Mutating a Nanobody Against a Putative TetR Family Regulator

The target is a putative TetR family transcriptional regulator from Actinomycetes.

Target sequence: MGSAERLIASMQELLWERGYSGTSPRAVQEMADVGQGSMYHHFQGKADLAVAAEHLMGRELQTQINERLSSGQTTVDKIAAFLTIDEHVLRGCRLGRLVQDTEVASNDELRAPIQTMFVWIQQNIASTLEDGRSNGEIRPDANIEALAATILAVRQGAYVLARAAQSEEPFRKAADGLIEMLTHGVCV

Starting nanobody, numbered sequentially rather than by an antibody scheme: QVQLQESGGGLVQAGGSLRVSCAASGRTSELYDIAWFRQAPGKEREFLAAMISFDNTVYGDSVRGRFTISRDYAKNSVDLQLDGLRPEDTAVYYCAAILIGRFSEDPEGFDYWGQGTQVTVSS

Predicted starting complex, target first:
């Protein structure tokens, strides 16, 4: 693995563990076993490297999300798979945690990949729901785009509740509550 | 390291279609975005299309509307669908890998190249 590749992988891990503001270029260099001169050969600085790491996070998340939304037989099973599977709940959402950082939120270069990924996720949830509507599983009059946004918002809020409680239980409760609402209010 | 393997080239009549595929392998292949180029005899490599992060696509001006890049999740490949082929599309088609977040249409920005697949369009 080359220096640029090690820097990106190390930045991705530190962003998840410490956030953007909590990650120094020195910490990334140490974890990657890369000197300062080599880092600047590949990247303009901390933000440039973080953007590359955000793109890698997005690619990895796309793979995971595609797998979850393709699992199960019913639309509700697919949404439940999306809502309830994460072995690292207390670390937080990779993207959601990052966008809460003031430096990330106020820097368009750092923020844009995160926004693009949230749009992508909502579009894929909406596609899953639309297939369910076409198959007769979902009410014909359901507001698909609003439901997709709600599902993603509940998952993001569930991470916040779990971190505050230092427990996975609030995450599971929020997911269960949304699944119940979908089953009784949206499914046919 | 990253290894790239193209497939799907061949001979086709003008107006026809082909699909070329790029399989990327190696333990760091996830760190790279994939683009397609072509090179006709005596010409420079020409950028055709790229699949970058979040399944976003970029197209070269000469092929916009005729060629379509896509990711095939079942094959784990980045494919280029070549429609409306003309004799001037005859070339060796290459896939290339560039470090994620570094996209450029300049061939010199790409770190890895496949061996290429020949596409020949007869009149």
């Amino acid at each position: 693995m080359g220096s640029a590749e090690r820097l990106i992988a190390s930045m991705q891990e530190l962003l998840w563990e410490r956030g953007y503001s909590g990650t120094s270029p020195r910490a990334v260099q140490e974890m990657a076993d890369v000197g300062q001169g080599s880092m600047y050969h590949h990247f303009q600085g901390k933000a440039d490297l973080a953007v590359a790491a955000e793109h890698l996070m997005g690619r990895e998340l796309q793979t995971q999300i595609n797998e979850r939304l393709s699992s199960g037989q019913t639309t509700v099973d697919k949404i439940a798979a999306f809502l309830t599977i994460d072995e690292h709940v207390l670390r937080g959402c990779r993207l959601g945690r990052l966008v809460q950082d003031t430096e990330v939120a106020s820097n368009d270069e750092l923020r844009a990949p995160i926004q693009t990924m949230f749009v992508w996720i909502q579009q894929n949830i909406a596609s899953t729901l639309e297939d369910g509507r076409s198959n007769g599983e979902i009410r014909p009059d359901a507001n698909i785009e609003a439901l997709a946004a709600t599902i993603l918002a509940v998952r993001q809020g569930a991470y916040v509740l779990a971190r505050a409680a230092q427990s996975e239980e609030p995450f599971r409760k929020a997911a269960d509550g949304l699944i119940e609402m979908l089953t009784h209010g949206v499914c046919v | 390291q990253v290894q790239l393997q193209e497939s799907g080239g061949g001979l086709v009549q003008a107006g026809g279609s082909l699909r070329v595929s790029c399989a990327a392998s190696g333990r760091t292949s996830e760190l790279y975005d994939i683009a397609w180029f072509r090179q006709a005899p005596g010409k420079e490599r020409e950028f055709l299309a790229a699949m970058i992060s979040f399944d976003n696509t970029v197209y070269g001006d000469s092929v916009r509307g005729r060629f379509t890049i896509s990711r095939d999740y079942a094959k784990n490949s980045v494919d280029l669908q070549l429609d409306g082929l003309r004799p001037e599309d005859t070339a060796v088609y290459y896939c290339a890998a560039i470090l994620i977040g570094r996209f450029s249409e300049d061939p010199e920005g790409f770190d890895y190249w496949g061996q290429g697949t020949q596409v020949t369009v007869s009149s």

Every structure and effect described here is computed, and none comes from a binding measurement.

Round 1. What happens when the starting binder receives p.Tyr32Gly/p.Phe54Leu/p.Tyr112Val, one mutation in each CDR?

Prediction: The variant is predicted to bind much more weakly and has no reliable placement on the target. Beforehand, Tyr32 hydrogen-bonds to target Glu5 and Arg59, Phe54 rests against a patch around target Met117, and Tyr112 grazes Glu5. All three side chains shrink together, so none can be singled out. The starting design remains the running best.

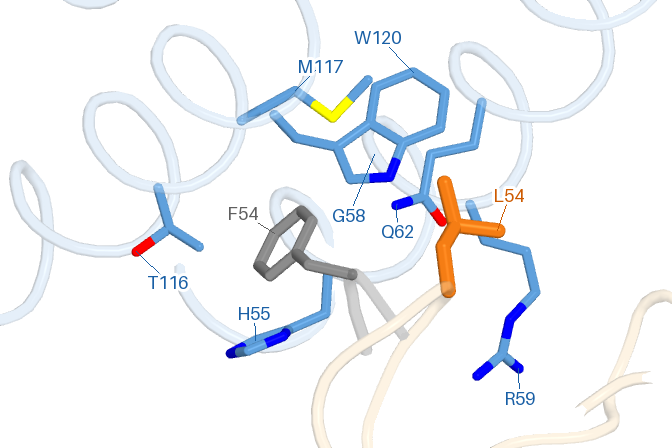
Binder p.Phe54Leu overlaid on the earlier pose, with the old side chain gray, the new one orange, and target residues including His55, Met117 and Trp120 blue. Only one of the repeated predictions is pictured each time, with dashes for its possible hydrogen bonds; the text goes by what most predictions agree on, which may be fewer bonds.

Round 2. What does p.Tyr32Thr, in CDR1, do alone?

Prediction: Predicted affinity falls sharply, and the mutation is dropped. Tyr32 lies against target Glu5 and hydrogen-bonds to it, while its backbone bonds to target Arg59. Threonine gives no dependable complex, suggesting that a hydroxyl is not enough without tyrosine's reach and ring.

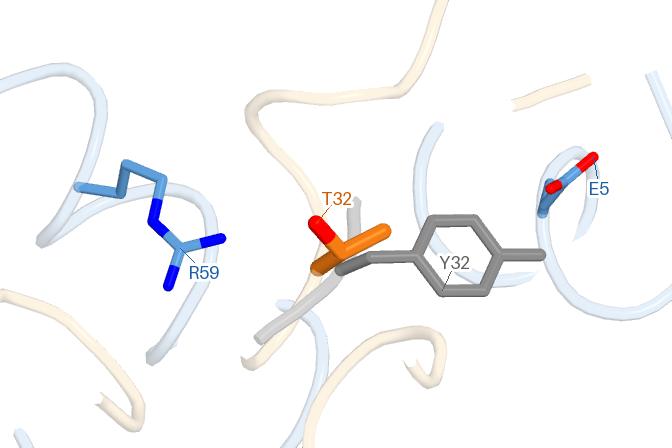
Binder p.Tyr32Thr overlaid on the earlier pose, beside target Glu5 and Arg59.

Round 3. How does CDR3 respond to p.Gly101Gln?

Prediction: This is predicted to weaken binding greatly, so glycine stays. Gly101 only brushes target His55. Glutamine adds bulk and restricts the backbone, but the variant cannot be placed with confidence, and the contacts leave the loss unexplained.

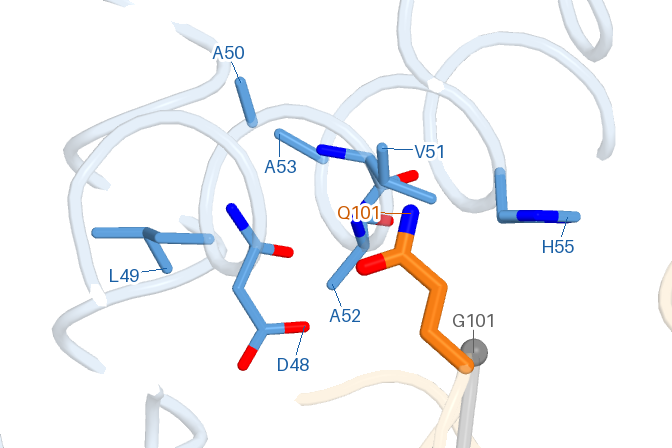
Binder p.Gly101Gln overlaid on the earlier pose, near target Asp48, Val51, Ala52 and His55.

Round 4. What follows from p.Thr28Ala in CDR1?

Prediction: Predicted binding is essentially unchanged. Alanine touches target Met1 just as threonine does, so the hydroxyl appears to contribute little. The running best keeps Thr28.

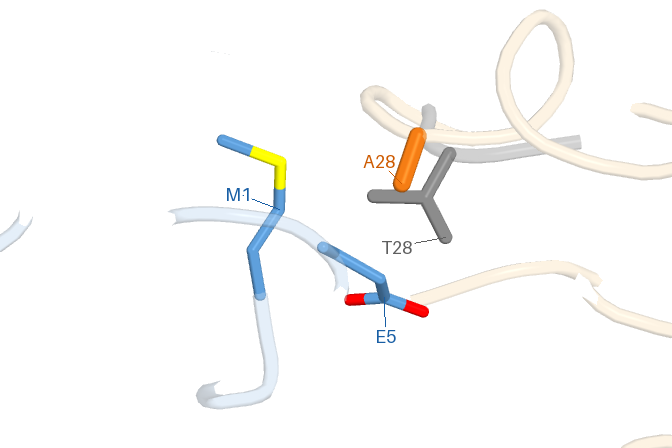
Binder p.Thr28Ala with target Met1 and Glu5.

Round 5. What if CDR1 takes on a charge through p.Tyr32Glu?

Prediction: Predicted binding is severely reduced, and tyrosine stays. No credible complex emerges to replace the one in which Tyr32 engages target Glu5 and Arg59. A carboxylate might repel Glu5, but neutral threonine also fares badly, so loss of the tyrosine is the simpler inference.

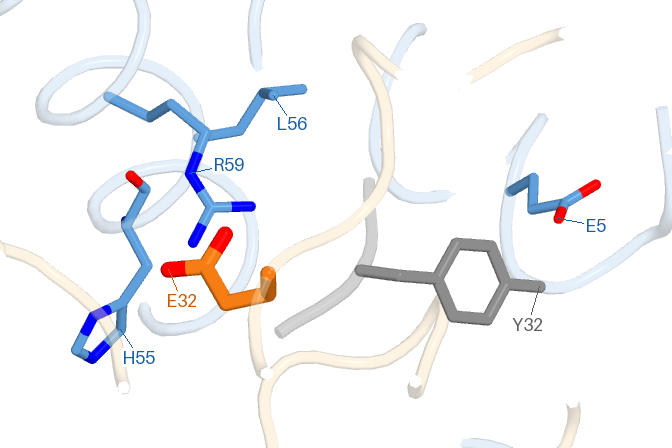
Binder p.Tyr32Glu overlaid on the earlier pose, among target Glu5, His55, Leu56 and Arg59.

Round 6. What about the neighbouring CDR1 position, with p.Leu31Phe?

Prediction: This variant is predicted to bind more tightly and becomes the running best. Leucine contacts target Glu5 and Leu56. Phenylalanine keeps those partners and also reaches Met1, Ile8 and Ala9. Its broad ring probably covers this largely nonpolar, mostly helical surface more fully.

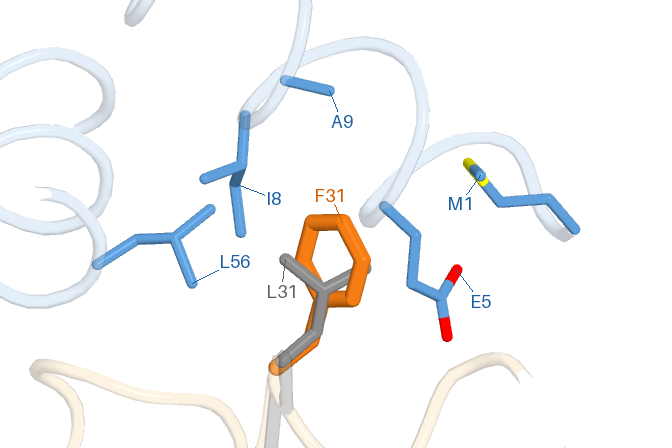
Binder p.Leu31Phe with target Met1, Glu5, Ile8, Ala9 and Leu56.

Round 7. With Phe31 in place, what does p.Phe54Leu do in CDR2?

Prediction: Predicted affinity holds about level, and Phe54 is retained. Both side chains meet target Gly58, Pro113, Thr116 and Met117. Leucine gives up target His55 and Trp120 but gains packing and a backbone hydrogen bond with Gln62, an exchange that may roughly balance.

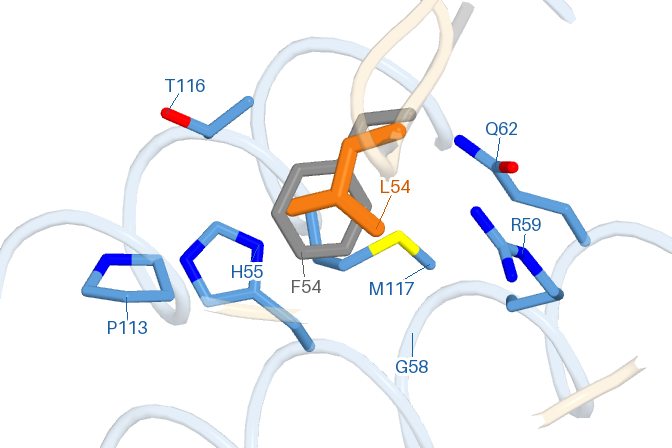
Binder p.Phe54Leu near target His55, Gly58, Gln62, Pro113 and Met117.

Round 8. How does p.Gly101Gln fare in the binder carrying Phe31?

Prediction: Predicted affinity rises, and Gln101 joins the running best. Where glycine scarcely reaches target His55, glutamine lies against Ala52 and His55 and hydrogen-bonds to the histidine, which plausibly explains the gain. Only binder position 31 differs from round 3. Perhaps Phe31 steadies an arrangement that glutamine can use, and in any case the same mutation can have opposite effects in different backgrounds.

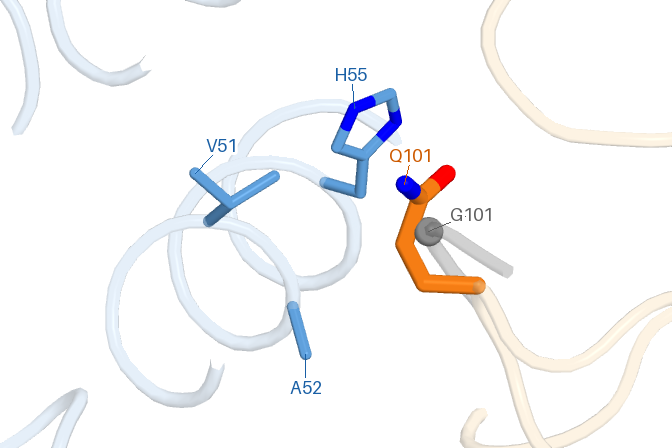
Binder p.Gly101Gln with target Val51, Ala52 and His55.

Round 9. What does p.Phe54Leu do once Gln101 is also present?

Prediction: Again, predicted binding is about the same, and Phe54 stays. Leucine matches phenylalanine's contacts with target His55, Gly58, Pro113, Thr116 and Met117, while binder Asp55 gains a hydrogen bond to target Trp120 without evident benefit. This patch seems to accept an aliphatic side chain as readily as a ring.

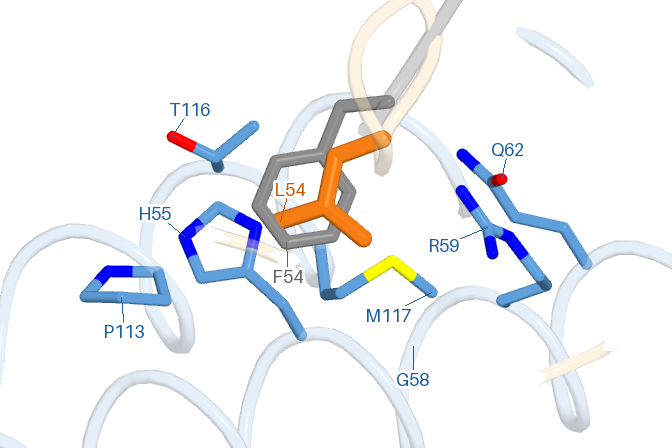
Binder p.Phe54Leu beside target His55, Gly58, Pro113, Thr116 and Met117.

Round 10. What comes of p.Phe31Leu/p.Ile52Leu/p.Gln101Gly, spanning all three CDRs?

Prediction: The combination is predicted to weaken binding substantially and is set aside. Leu31 keeps target Glu5, Ile8 and Leu56 but loses Ala9, and Gly101 gives up target Ala52 and His55. Position 52, in CDR2, skims target Arg59 either way. Elsewhere, binder Ile100 gains target Ala52 and binder Leu99 loses target Ala4. Undoing two earlier gains is the likely cause, though Leu52's share is not isolated.

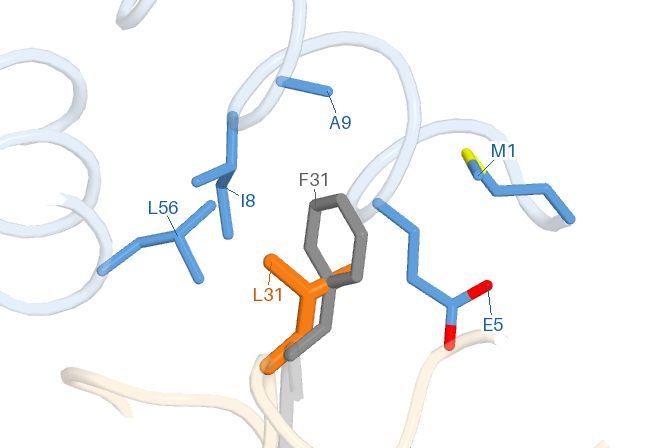
Binder p.Phe31Leu with target Met1, Glu5, Ile8, Ala9 and Leu56.

Round 11. What is the effect of p.Gly109Ser in CDR3?

Prediction: Predicted affinity hardly moves. Neither residue makes lasting contact with the target, so the added hydroxyl presumably has no partner there. Gly109 is kept.

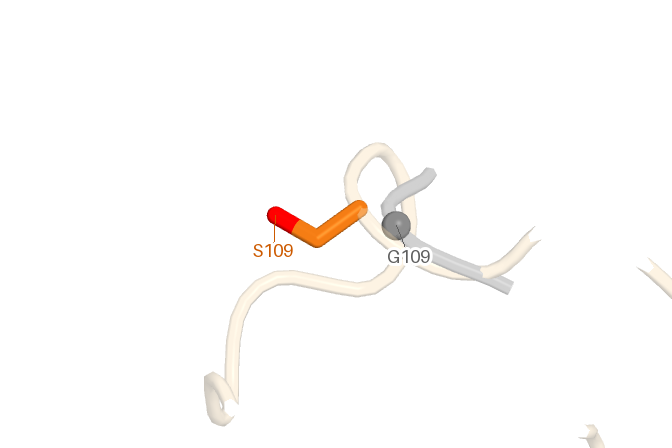
Binder p.Gly109Ser, with no target residue close enough to be drawn.

Round 12. How does an aliphatic side chain behave in CDR1, as in p.Tyr32Ile?

Prediction: The mutant is predicted to bind far more weakly and is discarded. Its position on the target becomes uncertain. Isoleucine offers nonpolar bulk, but neither a flat ring to lay against target Glu5 nor a hydroxyl to bond with it. Alongside threonine and glutamate, this suggests that the site needs tyrosine's particular combination of shape and polarity.

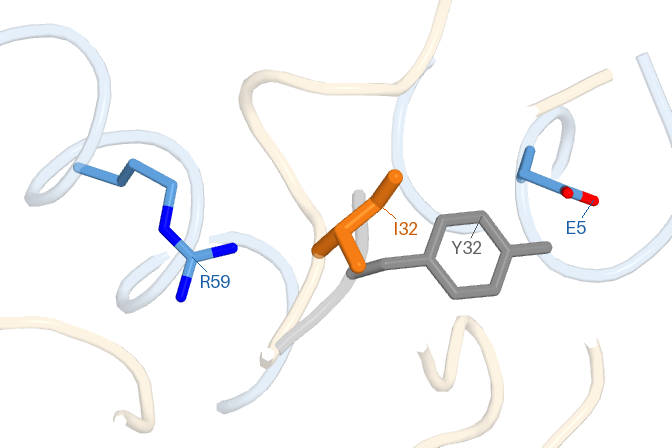
Binder p.Tyr32Ile overlaid on the earlier pose, beside target Glu5 and Arg59.

Round 13. What happens with p.Phe31Ile/p.Tyr32Ser/p.Leu99Ile, across CDR1 and CDR3?

Prediction: Predicted affinity falls steeply, leaving the running best as it is. Before mutation, Phe31 covers target Glu5, Ile8, Ala9 and Leu56, Tyr32 bonds to Glu5 and Arg59, and Leu99 meets target Ala4 and Ile8. The variant yields no trustworthy contacts to compare. Losing Tyr32 could suffice, judging by the single mutations, but the other changes may contribute.

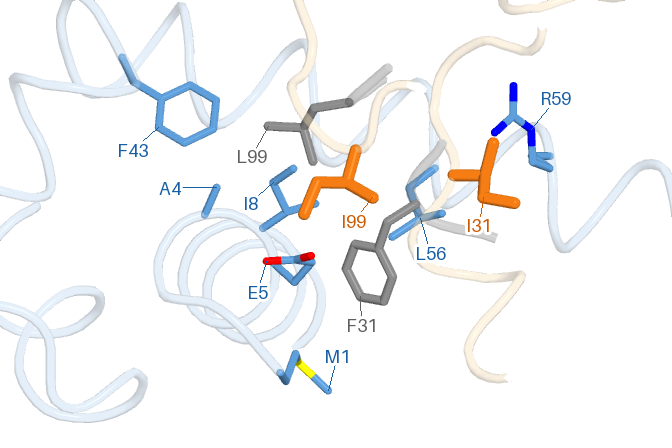
Binder p.Phe31Ile/p.Leu99Ile overlaid on the earlier pose, near target Ala4, Glu5, Ile8 and Leu56.

Round 14. What do three leucines in CDR1 and CDR2 do, in p.Thr28Leu/p.Ile52Leu/p.Phe54Leu?

Prediction: Predicted binding is improved, and all three enter the running best. Leu28 keeps threonine's contact with target Met1 but not the one with Glu5, which binder Leu99 now touches. Leu52 still only grazes target Arg59, and Leu54 occupies the same patch as phenylalanine. These small shifts do not clearly explain the gain. Since p.Phe54Leu alone is neutral, the benefit presumably involves position 28, position 52 or the combination.

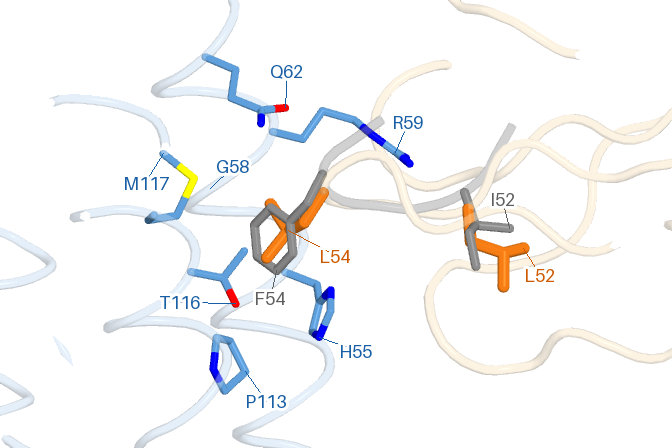
Binder p.Ile52Leu/p.Phe54Leu near target His55, Arg59, Pro113, Thr116 and Met117.

Round 15. How does CDR3 respond to p.Leu99Tyr/p.Ile100Leu/p.Arg102Gly?

Prediction: Predicted binding is greatly reduced, with no convincing complex, and the mutations are not kept. In the running best, Leu99 sits against target Ala4, Glu5 and Ile8, and Ile100 against target His55 and Leu56. Arg102 hydrogen-bonds to the backbone of target His42, leans on Phe43 and forms a salt bridge with Asp48. Glycine cannot replace that side chain, and tyrosine may crowd position 99, but their effects cannot be separated.

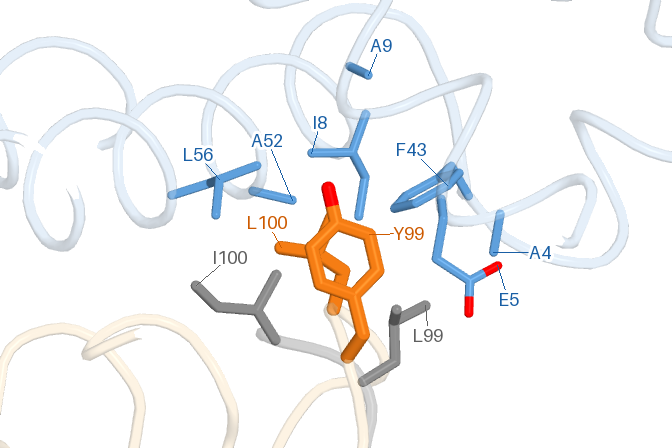
Binder p.Leu99Tyr/p.Ile100Leu overlaid on the earlier pose, near target Ala4, Ile8, Ala52 and Leu56.

The overall best is the round 14 design, which carries p.Thr28Leu/p.Leu31Phe/p.Ile52Leu/p.Phe54Leu/p.Gly101Gln. Its interface is modelled with confidence, and it is predicted to bind much more tightly than the starting nanobody.

Final sequence: QVQLQESGGGLVQAGGSLRVSCAASGRLSEFYDIAWFRQAPGKEREFLAAMLSLDNTVYGDSVRGRFTISRDYAKNSVDLQLDGLRPEDTAVYYCAAILIQRFSEDPEGFDYWGQGTQVTVSS

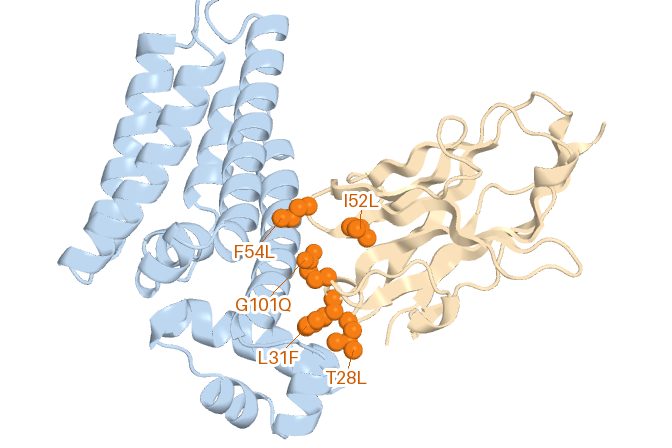
The whole final complex, with the target pale blue, the binder pale orange, and side chains that differ from the start as orange spheres.

What, then, does this target want from a binder? In CDR1, the predictions favor adjacent aromatic residues: Phe31 spread over target Met1, Glu5, Ile8, Ala9 and Leu56, and Tyr32 hydrogen-bonded to target Glu5. Next to them, acidic binder Asp33 pairs with target Arg59, although no mutation tests that salt bridge.

In CDR3, the predictions favor Gln101 bonding to target His55, provided Phe31 is present. They also favor keeping aliphatic Leu99 and Ile100 against the target's helices and positive Arg102 beside target Asp48, though these are tested only as a group. In CDR2, either leucine or phenylalanine at position 54 suits the patch around target Pro113 and Met117. Binder Leu28 and Leu52 are supported only as a set with Leu54.

The changes to avoid, on these predictions, are replacing Tyr32, shrinking positions 31 and 101 together, and altering positions 99 and 100 while removing Arg102.